# Reading an antibody interface on a PNPOx-family protein

Target, a pyridoxamine 5'-phosphate oxidase family protein from Reichenbachiella sp.: MLGKLANDQIDNLLHGEKVGRLACQQDGMTYIVPVSYAYKGGQVYIHTSEGQKIEMMRMNPNVAFEVDRIMDMNNWQSAVLTGTYKELEGKEIEEAMLILTSRFMPFRTSETVPSKYGMEKIHFDQKPKTRSVVFKIEVLEKTGRYEKG

Starting antibody Fv, heavy-chain and light-chain variable domains: VH: QVQLQESGPGLVKPSETLSLTCTVSGGSIKSSGYLWGWIRQPPGKGLEWIGSIQYPGNTLYNPSLKSRVTISVDTSKNQFSLKMNSMTAADTAVYYCARIVVELIPDFFGSFLLYIDYWGQGTLVTVSS VL: QSALTQPPSVSGAPGQRVAISCTGSSANIGGGNSVHWYQQLPRTAPKLLIYGNDDRPSGVPDRFSGSQSGTSASLVITGLQPEDEADYFCQSFDDSLKALVFGTGTKVTVL

Computed backbone of the complex, before any changes:
């Protein structure tokens, strides 16, 4: 059965996943990358390195964001959000980092969802030295689809 | 210059509840990027992590102690506390409070560092009748 | 069983090199979780010595170095000094236990 996700089903998908695909565009150039995120209060929070995607979103803040959960070819959910990049500063960074750390830390006592990324954690020999950015996506529109076999 | 200071009784009777408090100075217990934790060391033995708390209330406990342990924060006093029920002689140890750094690595999924950058002085708790 | 195992003791003469191993598993070091090291001088609280496998905090001499390979990590002290006589503990995070885990500890003796 193919269908559309209701708003609360979209929110459940966004709360349950940790990785989405961020799409940005500037001057006809389209860029899409996977990013770690947290969803709270109808907003998407991201902590990432400086780089091409950040420079593009500073110039054109209109973005799309996609999240999915794919169990198999006949059982999946997908959501696409459109919204606006907003780079955070000051106390907004502190609040966002609390949201992000609580999402990615091992504090979830009742979580039974298997790791979506069954690959070995990235081993690092050196601490990254690039500057980082904390931003949110101010969500304008959400759409979602599913199949259940 | 963050400083951590344990306070509480040095002697606890068997079966009673241990209650310790850690006072944080030179920084805020509400700061992002940190957990506030308790570690113990029995005399002449190694270190054991008891548990930690992230403001405003997310907790993680050592599974071996989870049924007996509660960690909480009091932001008005810039303090966090440990309660441990049903104390026995095996719980005799030096108890440390600690600031645990949480470093989330940008662009690396599920990657983080968890390490202690400041320790309290430690307080000996003896369980004896 | 401890999740991280260290030799109980190592020794060296002043000026020599000593190494302390920290052996874990795929649930901790081998799963990509970093190793941190603490020095505990007699009758004192532990002090952070190395974090993130190989980073030194300000004030730690460069004769202390760390490394990680596979499921194990190593702390190396070169130019051993009398004041290095202490207990040394490794620490990581264990994904299976969802817990911070410490090594069994190593006493360094300066001869």

## The site

Nothing here was measured at the bench: the structures and every effect on binding are computed. Residues are numbered sequentially along each chain, not by an antibody scheme.

The starting antibody was modelled against a mixed surface. Its heavy-chain CDR-H1 and CDR-H2 faced target helix residues Leu98 and Thr101 and the loop residue Phe107. The long CDR-H3 reached target strand residues Val19, Pro34 to Ser36 and His47 to Ser49, with heavy-chain Phe109 against the first group and Asp107 bonded to Thr48, Ser49 and Lys53. Heavy-chain Phe112 lay on target Met105. The light chain held the edge, where Asn33 and Asp95 met target Lys121 and Phe93 met Pro106.

## Into the CDR-H3 loop

The first round made one substitution, heavy-chain p.Ile100His, near the start of CDR-H3. Predicted binding was strongly improved, and the change was carried forward. Neither side chain had a steady contact with the target, so the contacts don't explain the size of the gain. Elsewhere, heavy-chain Asn58 picked up a hydrogen bond to target Ser102, and Leu104 came to rest on target Leu100.

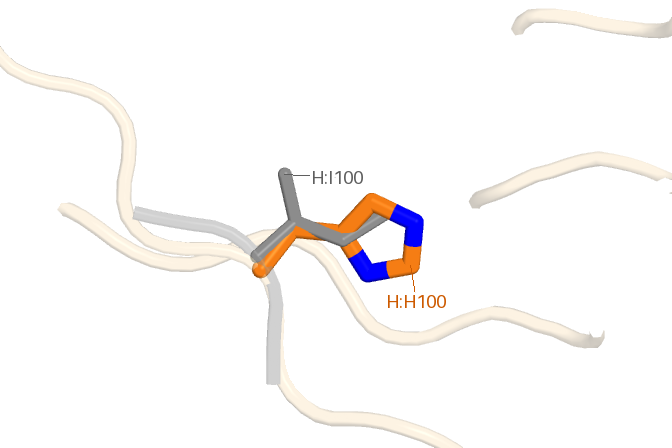
Close-up of heavy-chain p.Ile100His, with the old side chain gray, the new one orange and target residues blue where drawn, though none is close enough to appear here. Only one of the repeated predictions is pictured each time, with dashes for its possible hydrogen bonds; the text counts only contacts that most of the models share.

Next came heavy-chain p.Asp107Leu + p.Phe108Met, in the middle of the same loop. Predicted affinity fell against the running best, which stayed in place. Asp107 had hydrogen-bonded to target Thr48 and Ser49 and formed a salt bridge with Lys53; Leu107 instead lay against Phe124 and Pro128. Phe108 had sat on target Ile122, whereas Met108 moved to Pro34 and Ser36, bonding to the latter through its backbone. The whole pose shifted. Leucine cannot replace aspartate's charge or hydrogen bonds, a likely part of the loss, though the two changes were not separated.

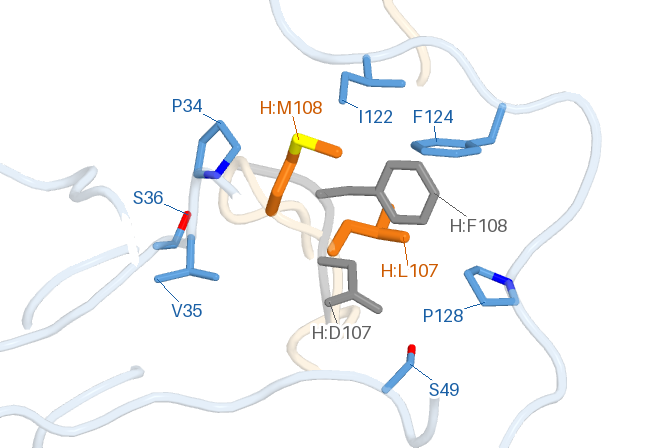
Close-up of heavy-chain p.Asp107Leu + p.Phe108Met, with target Pro34, Val35, Ser36, Ser49, Ile122, Phe124 and Pro128.

## CDR-H1 and the light-chain edge

This round combined heavy-chain p.Ser32Asn with light-chain p.Asp54Trp + p.Asp95Gly. It came out far behind in the prediction, and the running best was kept. Ser32, in CDR-H1, had hydrogen-bonded to target Glu94 and rested on Leu98. Light-chain Asp54 and Asp95 had formed salt bridges with target Lys127 and Lys121. The new complex could not be placed reliably, so its contacts cannot be read. Tryptophan carries no charge to pair with Lys127, which may have contributed.

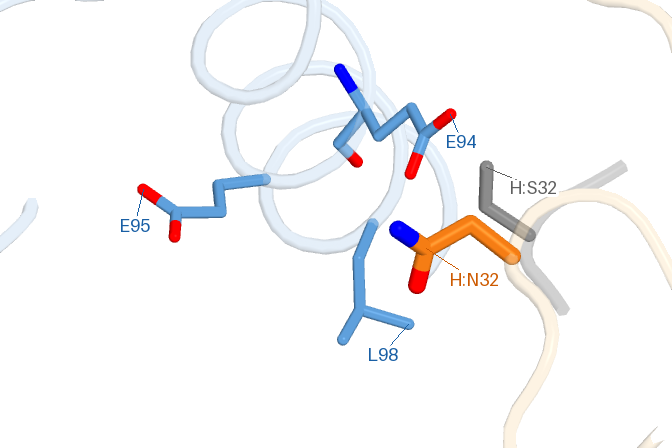
Close-up of heavy-chain p.Ser32Asn, with target Glu94, Glu95 and Leu98.

The following round paired heavy-chain p.Asn58Leu, in CDR-H2, with light-chain p.Asn33Met, in CDR-L1. Computed binding went down, and neither was kept. Asn58 had bonded to target Ser102 and lain on Phe107; Leu58 touched Met105 instead. Light-chain Asn33 gave up its hydrogen bond to target Lys121, and Met33 settled on Arg108. The pose moved, costing heavy-chain Leu35 and Gln54 their packing on Phe107, although Gln54 gained contact with Thr101. Both new side chains are nonpolar and cannot replace the lost hydrogen bonds, a plausible shared cause.

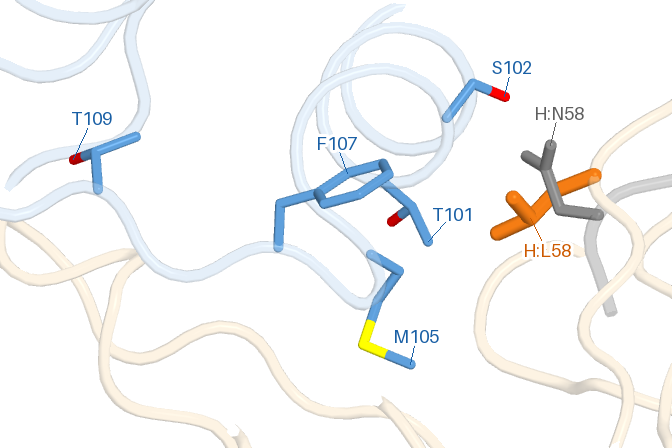
Close-up of heavy-chain p.Asn58Leu, with target Thr101, Ser102, Met105, Phe107 and Thr109.

Heavy-chain p.Ser32Lys + p.Phe112Met were then tried with light-chain p.Asp95Thr. Predicted binding was greatly reduced, so all three were dropped. The old contacts were those of Ser32 with target Glu94 and Leu98, Phe112 with Met105 and Pro106, and light-chain Asp95 with Lys121. Again the model gave no dependable placement for the replacements. Losing the aromatic ring at Phe112 may be one factor, but the round cannot isolate it.

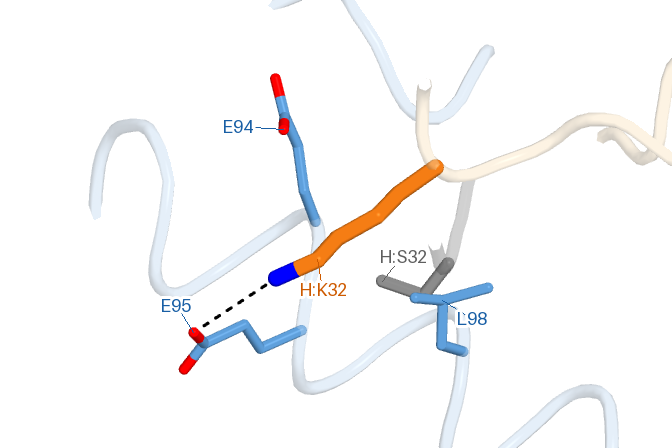
Close-up of heavy-chain p.Ser32Lys, with target Glu94, Glu95 and Leu98.

Light-chain p.Asp95Asn, in CDR-L3, was tested alone. Predicted affinity was essentially unchanged, and the running best kept its aspartate. Asparagine is similar in size but uncharged; the salt bridge to target Lys121 vanished and no steady contact replaced it. That suggests this exposed-looking bond on paper is worth little in the prediction.

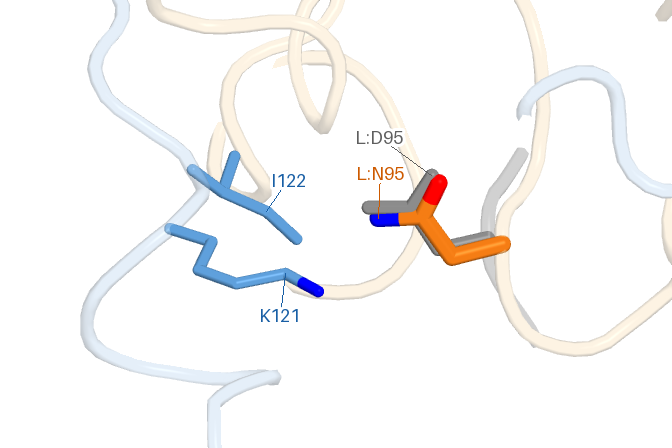
Close-up of light-chain p.Asp95Asn, with target Lys121 and Ile122.

The next pair was heavy-chain p.Ser32Arg + p.Thr59Leu. It fell behind the running best in the prediction and was not adopted. Arg32 still lay against target Glu94 and Leu98, but both of serine's hydrogen bonds to Glu94, one from its backbone, were gone. Leu59, in CDR-H2, preserved the backbone pairing with target Arg108 that Thr59 had made. Heavy-chain Phe109 also gained contact with Ile122. Arginine's much greater size may have disturbed the compact contact at Ser32, though Leu59 could share the blame.

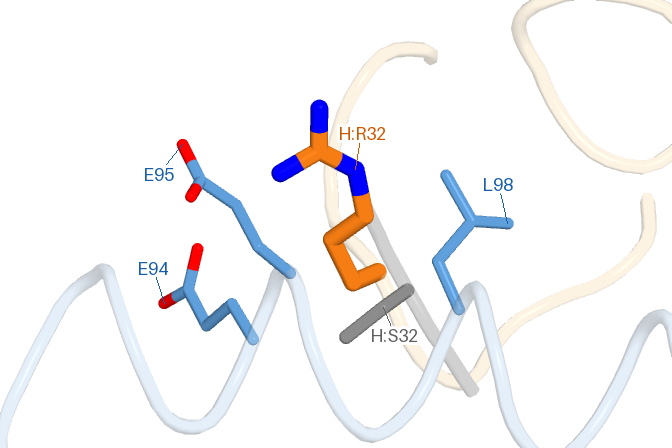
Close-up of heavy-chain p.Ser32Arg, with target Glu94, Glu95 and Leu98.

## CDR-H2 and CDR-L1

Here heavy-chain p.Pro56Val was joined to light-chain p.Ser34Ala. Predicted binding was improved, and both substitutions entered the running best. Neither original residue had a steady contact. Val56 now lay on target Leu98, and light-chain Ala34 on Phe124. Heavy-chain Tyr55 also reached Leu98, while Ile105 and Leu113 reached Phe124. There were costs: Ser32 lost its packing on Glu94, Gln54 its packing on Leu98, and Asn58 its bond to Ser102. Small nonpolar side chains probably suit these nonpolar target residues, but the pair shares the credit.

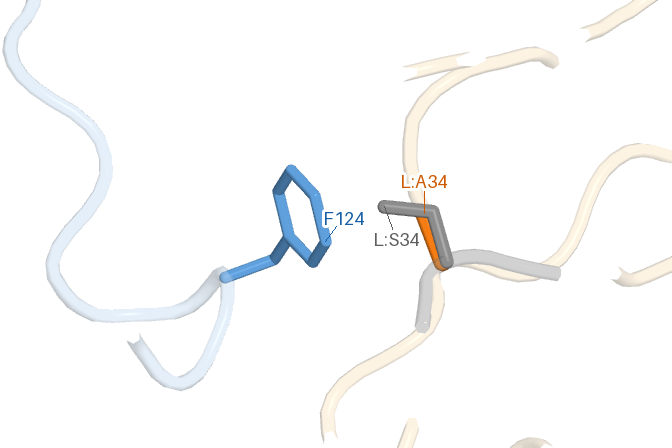
Close-up of light-chain p.Ser34Ala, with target Phe124.

## Aromatic and aliphatic contacts across both chains

Heavy-chain p.Phe109Asn was combined with light-chain p.Gly30Tyr + p.Phe93Leu. Computed binding dropped sharply, and the running best stood. Phe109 had covered target Pro34, Val35, Ser36 and Met119; Asn109 merely grazed Ser36. Light-chain Tyr30 made only a marginal contact with Lys121, and Leu93 moved from Pro106 to Phe107. The pose shifted, and heavy-chain Leu35, Gln54 and Asn58 all left Phe107. New contacts from Asn58 to Ser102, Leu60 to Met105 and Val102 to Thr101 did not compensate. Small, polar asparagine is a poor stand-in for phenylalanine on a largely nonpolar patch, a likely contributor.

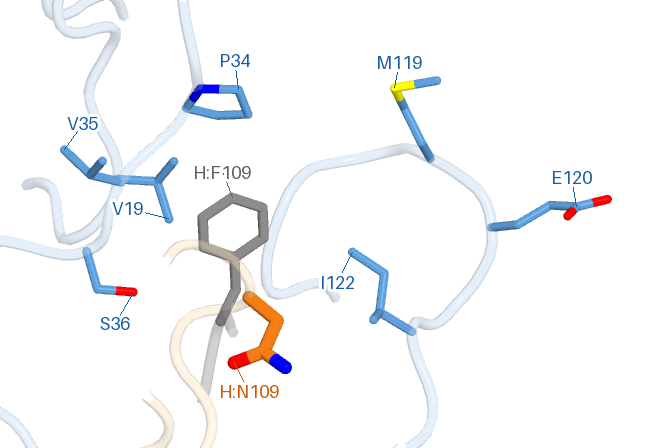
Close-up of heavy-chain p.Phe109Asn, with target Val19, Pro34, Val35, Ser36, Met119, Glu120 and Ile122.

Another round joined heavy-chain p.Leu35Asp, in CDR-H1, to light-chain p.Phe93Ile. Predicted affinity fell steeply, and neither change was retained. Leu35 had rested on target Phe107; Asp35 formed a salt bridge with Arg108 instead. Light-chain Ile93 left Pro106 for Phe107, where light-chain Lys98 also arrived. Heavy-chain Gln54 gained a bond to Thr101, but Ser32 lost its hydrogen bonds to Glu94 and its contact with Met97. Putting a charge where leucine had met an aromatic ring probably hurt, even with a new salt bridge.

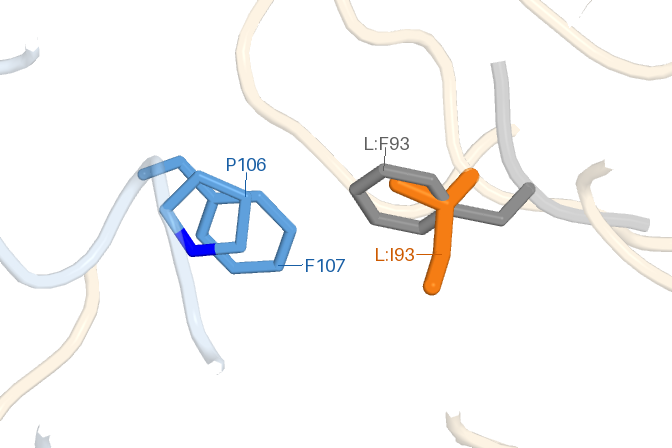
Close-up of light-chain p.Phe93Ile, with target Pro106 and Phe107.

Heavy-chain p.Thr59Met + p.Leu104Val followed. The pair came out behind in the prediction, leaving the running best as it was. Thr59 had only brushed target Phe107 and Arg108, and Met59 did little more with Phe107. Leu104, in CDR-H3, had packed on Met97 and Leu100, whereas Val104 made only slight contacts around His47, Met97, Thr101 and Met105. Gln54 and Asn58 rearranged their contacts with the helix, Gln54 left Phe107, and Asp107 lost its salt bridge to Lys53. Valine's shorter side chain may explain the weaker contact at 104.

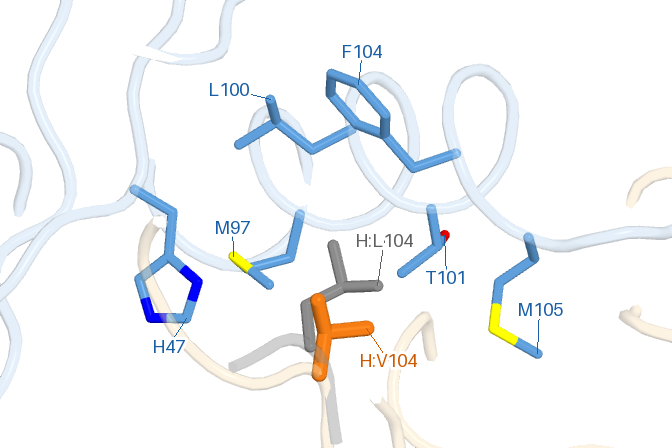
Close-up of heavy-chain p.Leu104Val, with target His47, Met97, Leu100, Thr101, Phe104 and Met105.

Heavy-chain p.Phe112Val was made by itself. Predicted binding was greatly reduced, and phenylalanine stayed. Phe112 had spanned target Met105 and Pro106; Val112 kept only Met105. A new contact between Gln54 and Leu98 did not rescue it. With no other substitution present, the loss belongs to this position, plausibly because valine is smaller and lacks the ring.

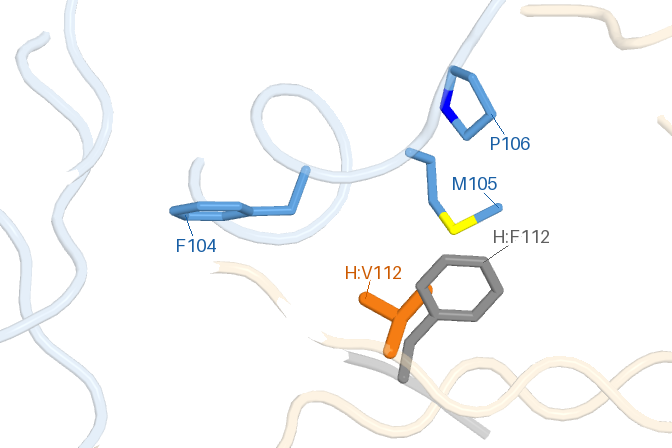
Close-up of heavy-chain p.Phe112Val, with target Phe104, Met105 and Pro106.

Light-chain p.Lys98Leu, in CDR-L3, was also a single change. It left computed binding about level, so the running best kept lysine. Lys98 had just grazed target Pro106, while Leu98 packed on it properly, and heavy-chain Gln54 gained contact with target Leu98. The contacts alone would suggest a gain; why none was predicted is unclear.

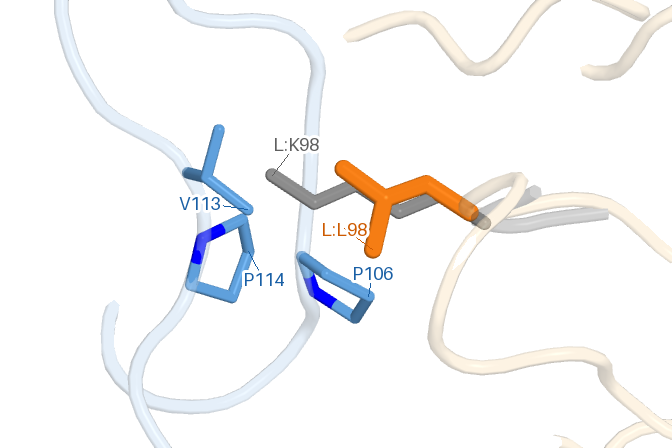
Close-up of light-chain p.Lys98Leu, with target Pro106, Val113 and Pro114.

## CDR-H3 against the strands and the Ile122 loop

Three heavy-chain substitutions came together: p.Val102Ile + p.Phe108Met + p.Ser111Thr. The trio came out ahead in the prediction and was carried forward. Ile102 kept target Met105 and added Thr101. Met108 stayed on Ile122 and gained a backbone pairing with it, giving up Phe108's contact with Pro128. Thr111 kept serine's hydrogen bond to the backbone of Ile122 and added packing on Phe124. Glu103 formed a salt bridge with Lys127, and Leu104 exchanged Met97 for Phe104. Leu35 lost Phe107, and Pro106 lost Ser132. The slightly larger Ile102 and Thr111 probably helped by extending existing contacts, but no single change can claim the gain.

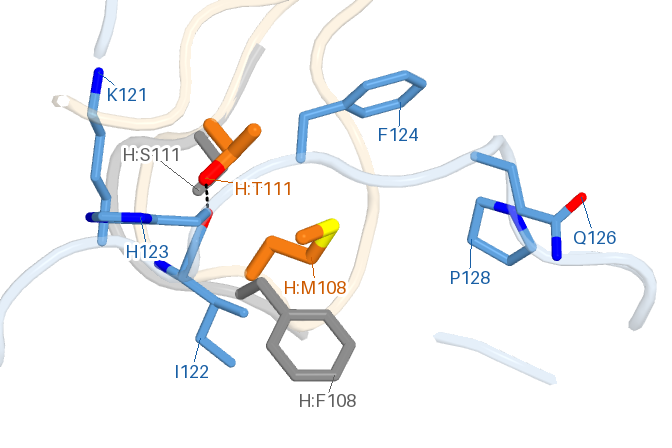
Close-up of heavy-chain p.Phe108Met + p.Ser111Thr, with target Lys121, Ile122, His123, Phe124, Gln126 and Pro128.

Heavy-chain p.Pro106Asn + p.Phe109Gln were then tried with light-chain p.Gly52Glu, in CDR-L2. Predicted affinity fell heavily, and all three were rejected. Pro106 had lain on target His47 and Thr48, Phe109 on Val19, Pro34, Val35, Met119 and Ile122, and light-chain Gly52 had barely met Phe124 and Asp125. No trustworthy placement emerged for the new side chains. Polar glutamine in place of Phe109 is a reasonable suspect, given its nonpolar surroundings.

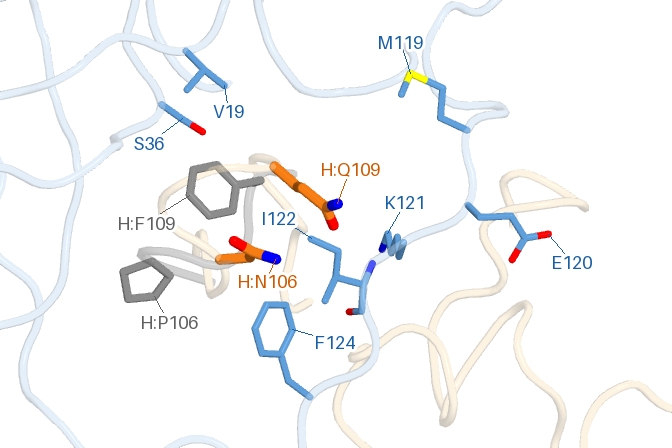
Close-up of heavy-chain p.Pro106Asn + p.Phe109Gln, with target Val19, Ser36, Met119, Glu120, Lys121, Ile122 and Phe124.

## The best design and what this site wants

The overall best carries heavy-chain p.Pro56Val + p.Ile100His + p.Val102Ile + p.Phe108Met + p.Ser111Thr and light-chain p.Ser34Ala. Its predicted binding is far better than the starting antibody's: VH: QVQLQESGPGLVKPSETLSLTCTVSGGSIKSSGYLWGWIRQPPGKGLEWIGSIQYVGNTLYNPSLKSRVTISVDTSKNQFSLKMNSMTAADTAVYYCARHVIELIPDMFGTFLLYIDYWGQGTLVTVSS VL: QSALTQPPSVSGAPGQRVAISCTGSSANIGGGNAVHWYQQLPRTAPKLLIYGNDDRPSGVPDRFSGSQSGTSASLVITGLQPEDEADYFCQSFDDSLKALVFGTGTKVTVL

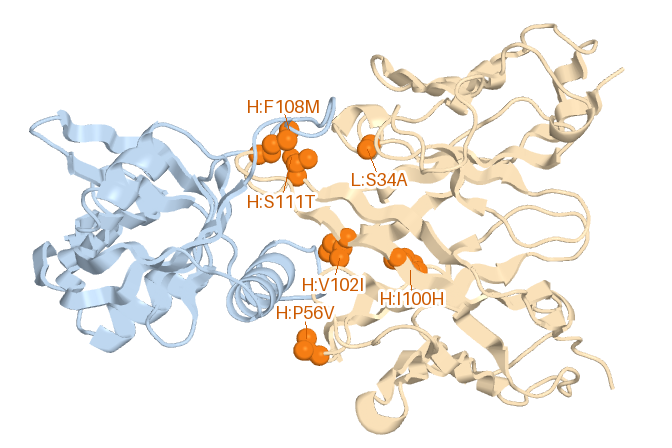
The whole final complex, with the target pale blue, the binder pale orange and the side chains that differ from the start shown as orange spheres.

The predictions favor a heavy-chain-led interface with large nonpolar side chains at its core. The clearest case is Phe112 against target Met105 and Pro106, since valine alone was costly there. Phe109, facing Val19, Pro34, Val35, Met119 and Ile122, also looks important: both polar replacements fell far behind, though always in company. Leucine at 104 and isoleucine at 102 suit the nonpolar parts of the helix and neighbouring loop, with the same caution.

Polar groups seem to matter at particular places. Ser32 is best left small beside Glu94, as asparagine, lysine and arginine all appeared in losing combinations. Asp107 suits Thr48, Ser49 and Lys53; Met108 did poorly beside Leu107 but well beside Ile102 and Thr111, which casts suspicion on the loss of Asp107. Thr111 combines a hydrogen bond with nonpolar contact.

On the light chain, small Ala34 fits Phe124, while Asp95's salt bridge to Lys121 appears dispensable, at least when asparagine replaces it. Leucine and isoleucine at Phe93 both appeared in poor combinations, so keeping the ring is the cautious choice. Above all, the predictions advise against placing polar or charged side chains on the nonpolar patches, and against counting contacts as proof of gain: Lys98Leu added packing without improving the prediction, and Ile100His improved it without a steady contact of its own.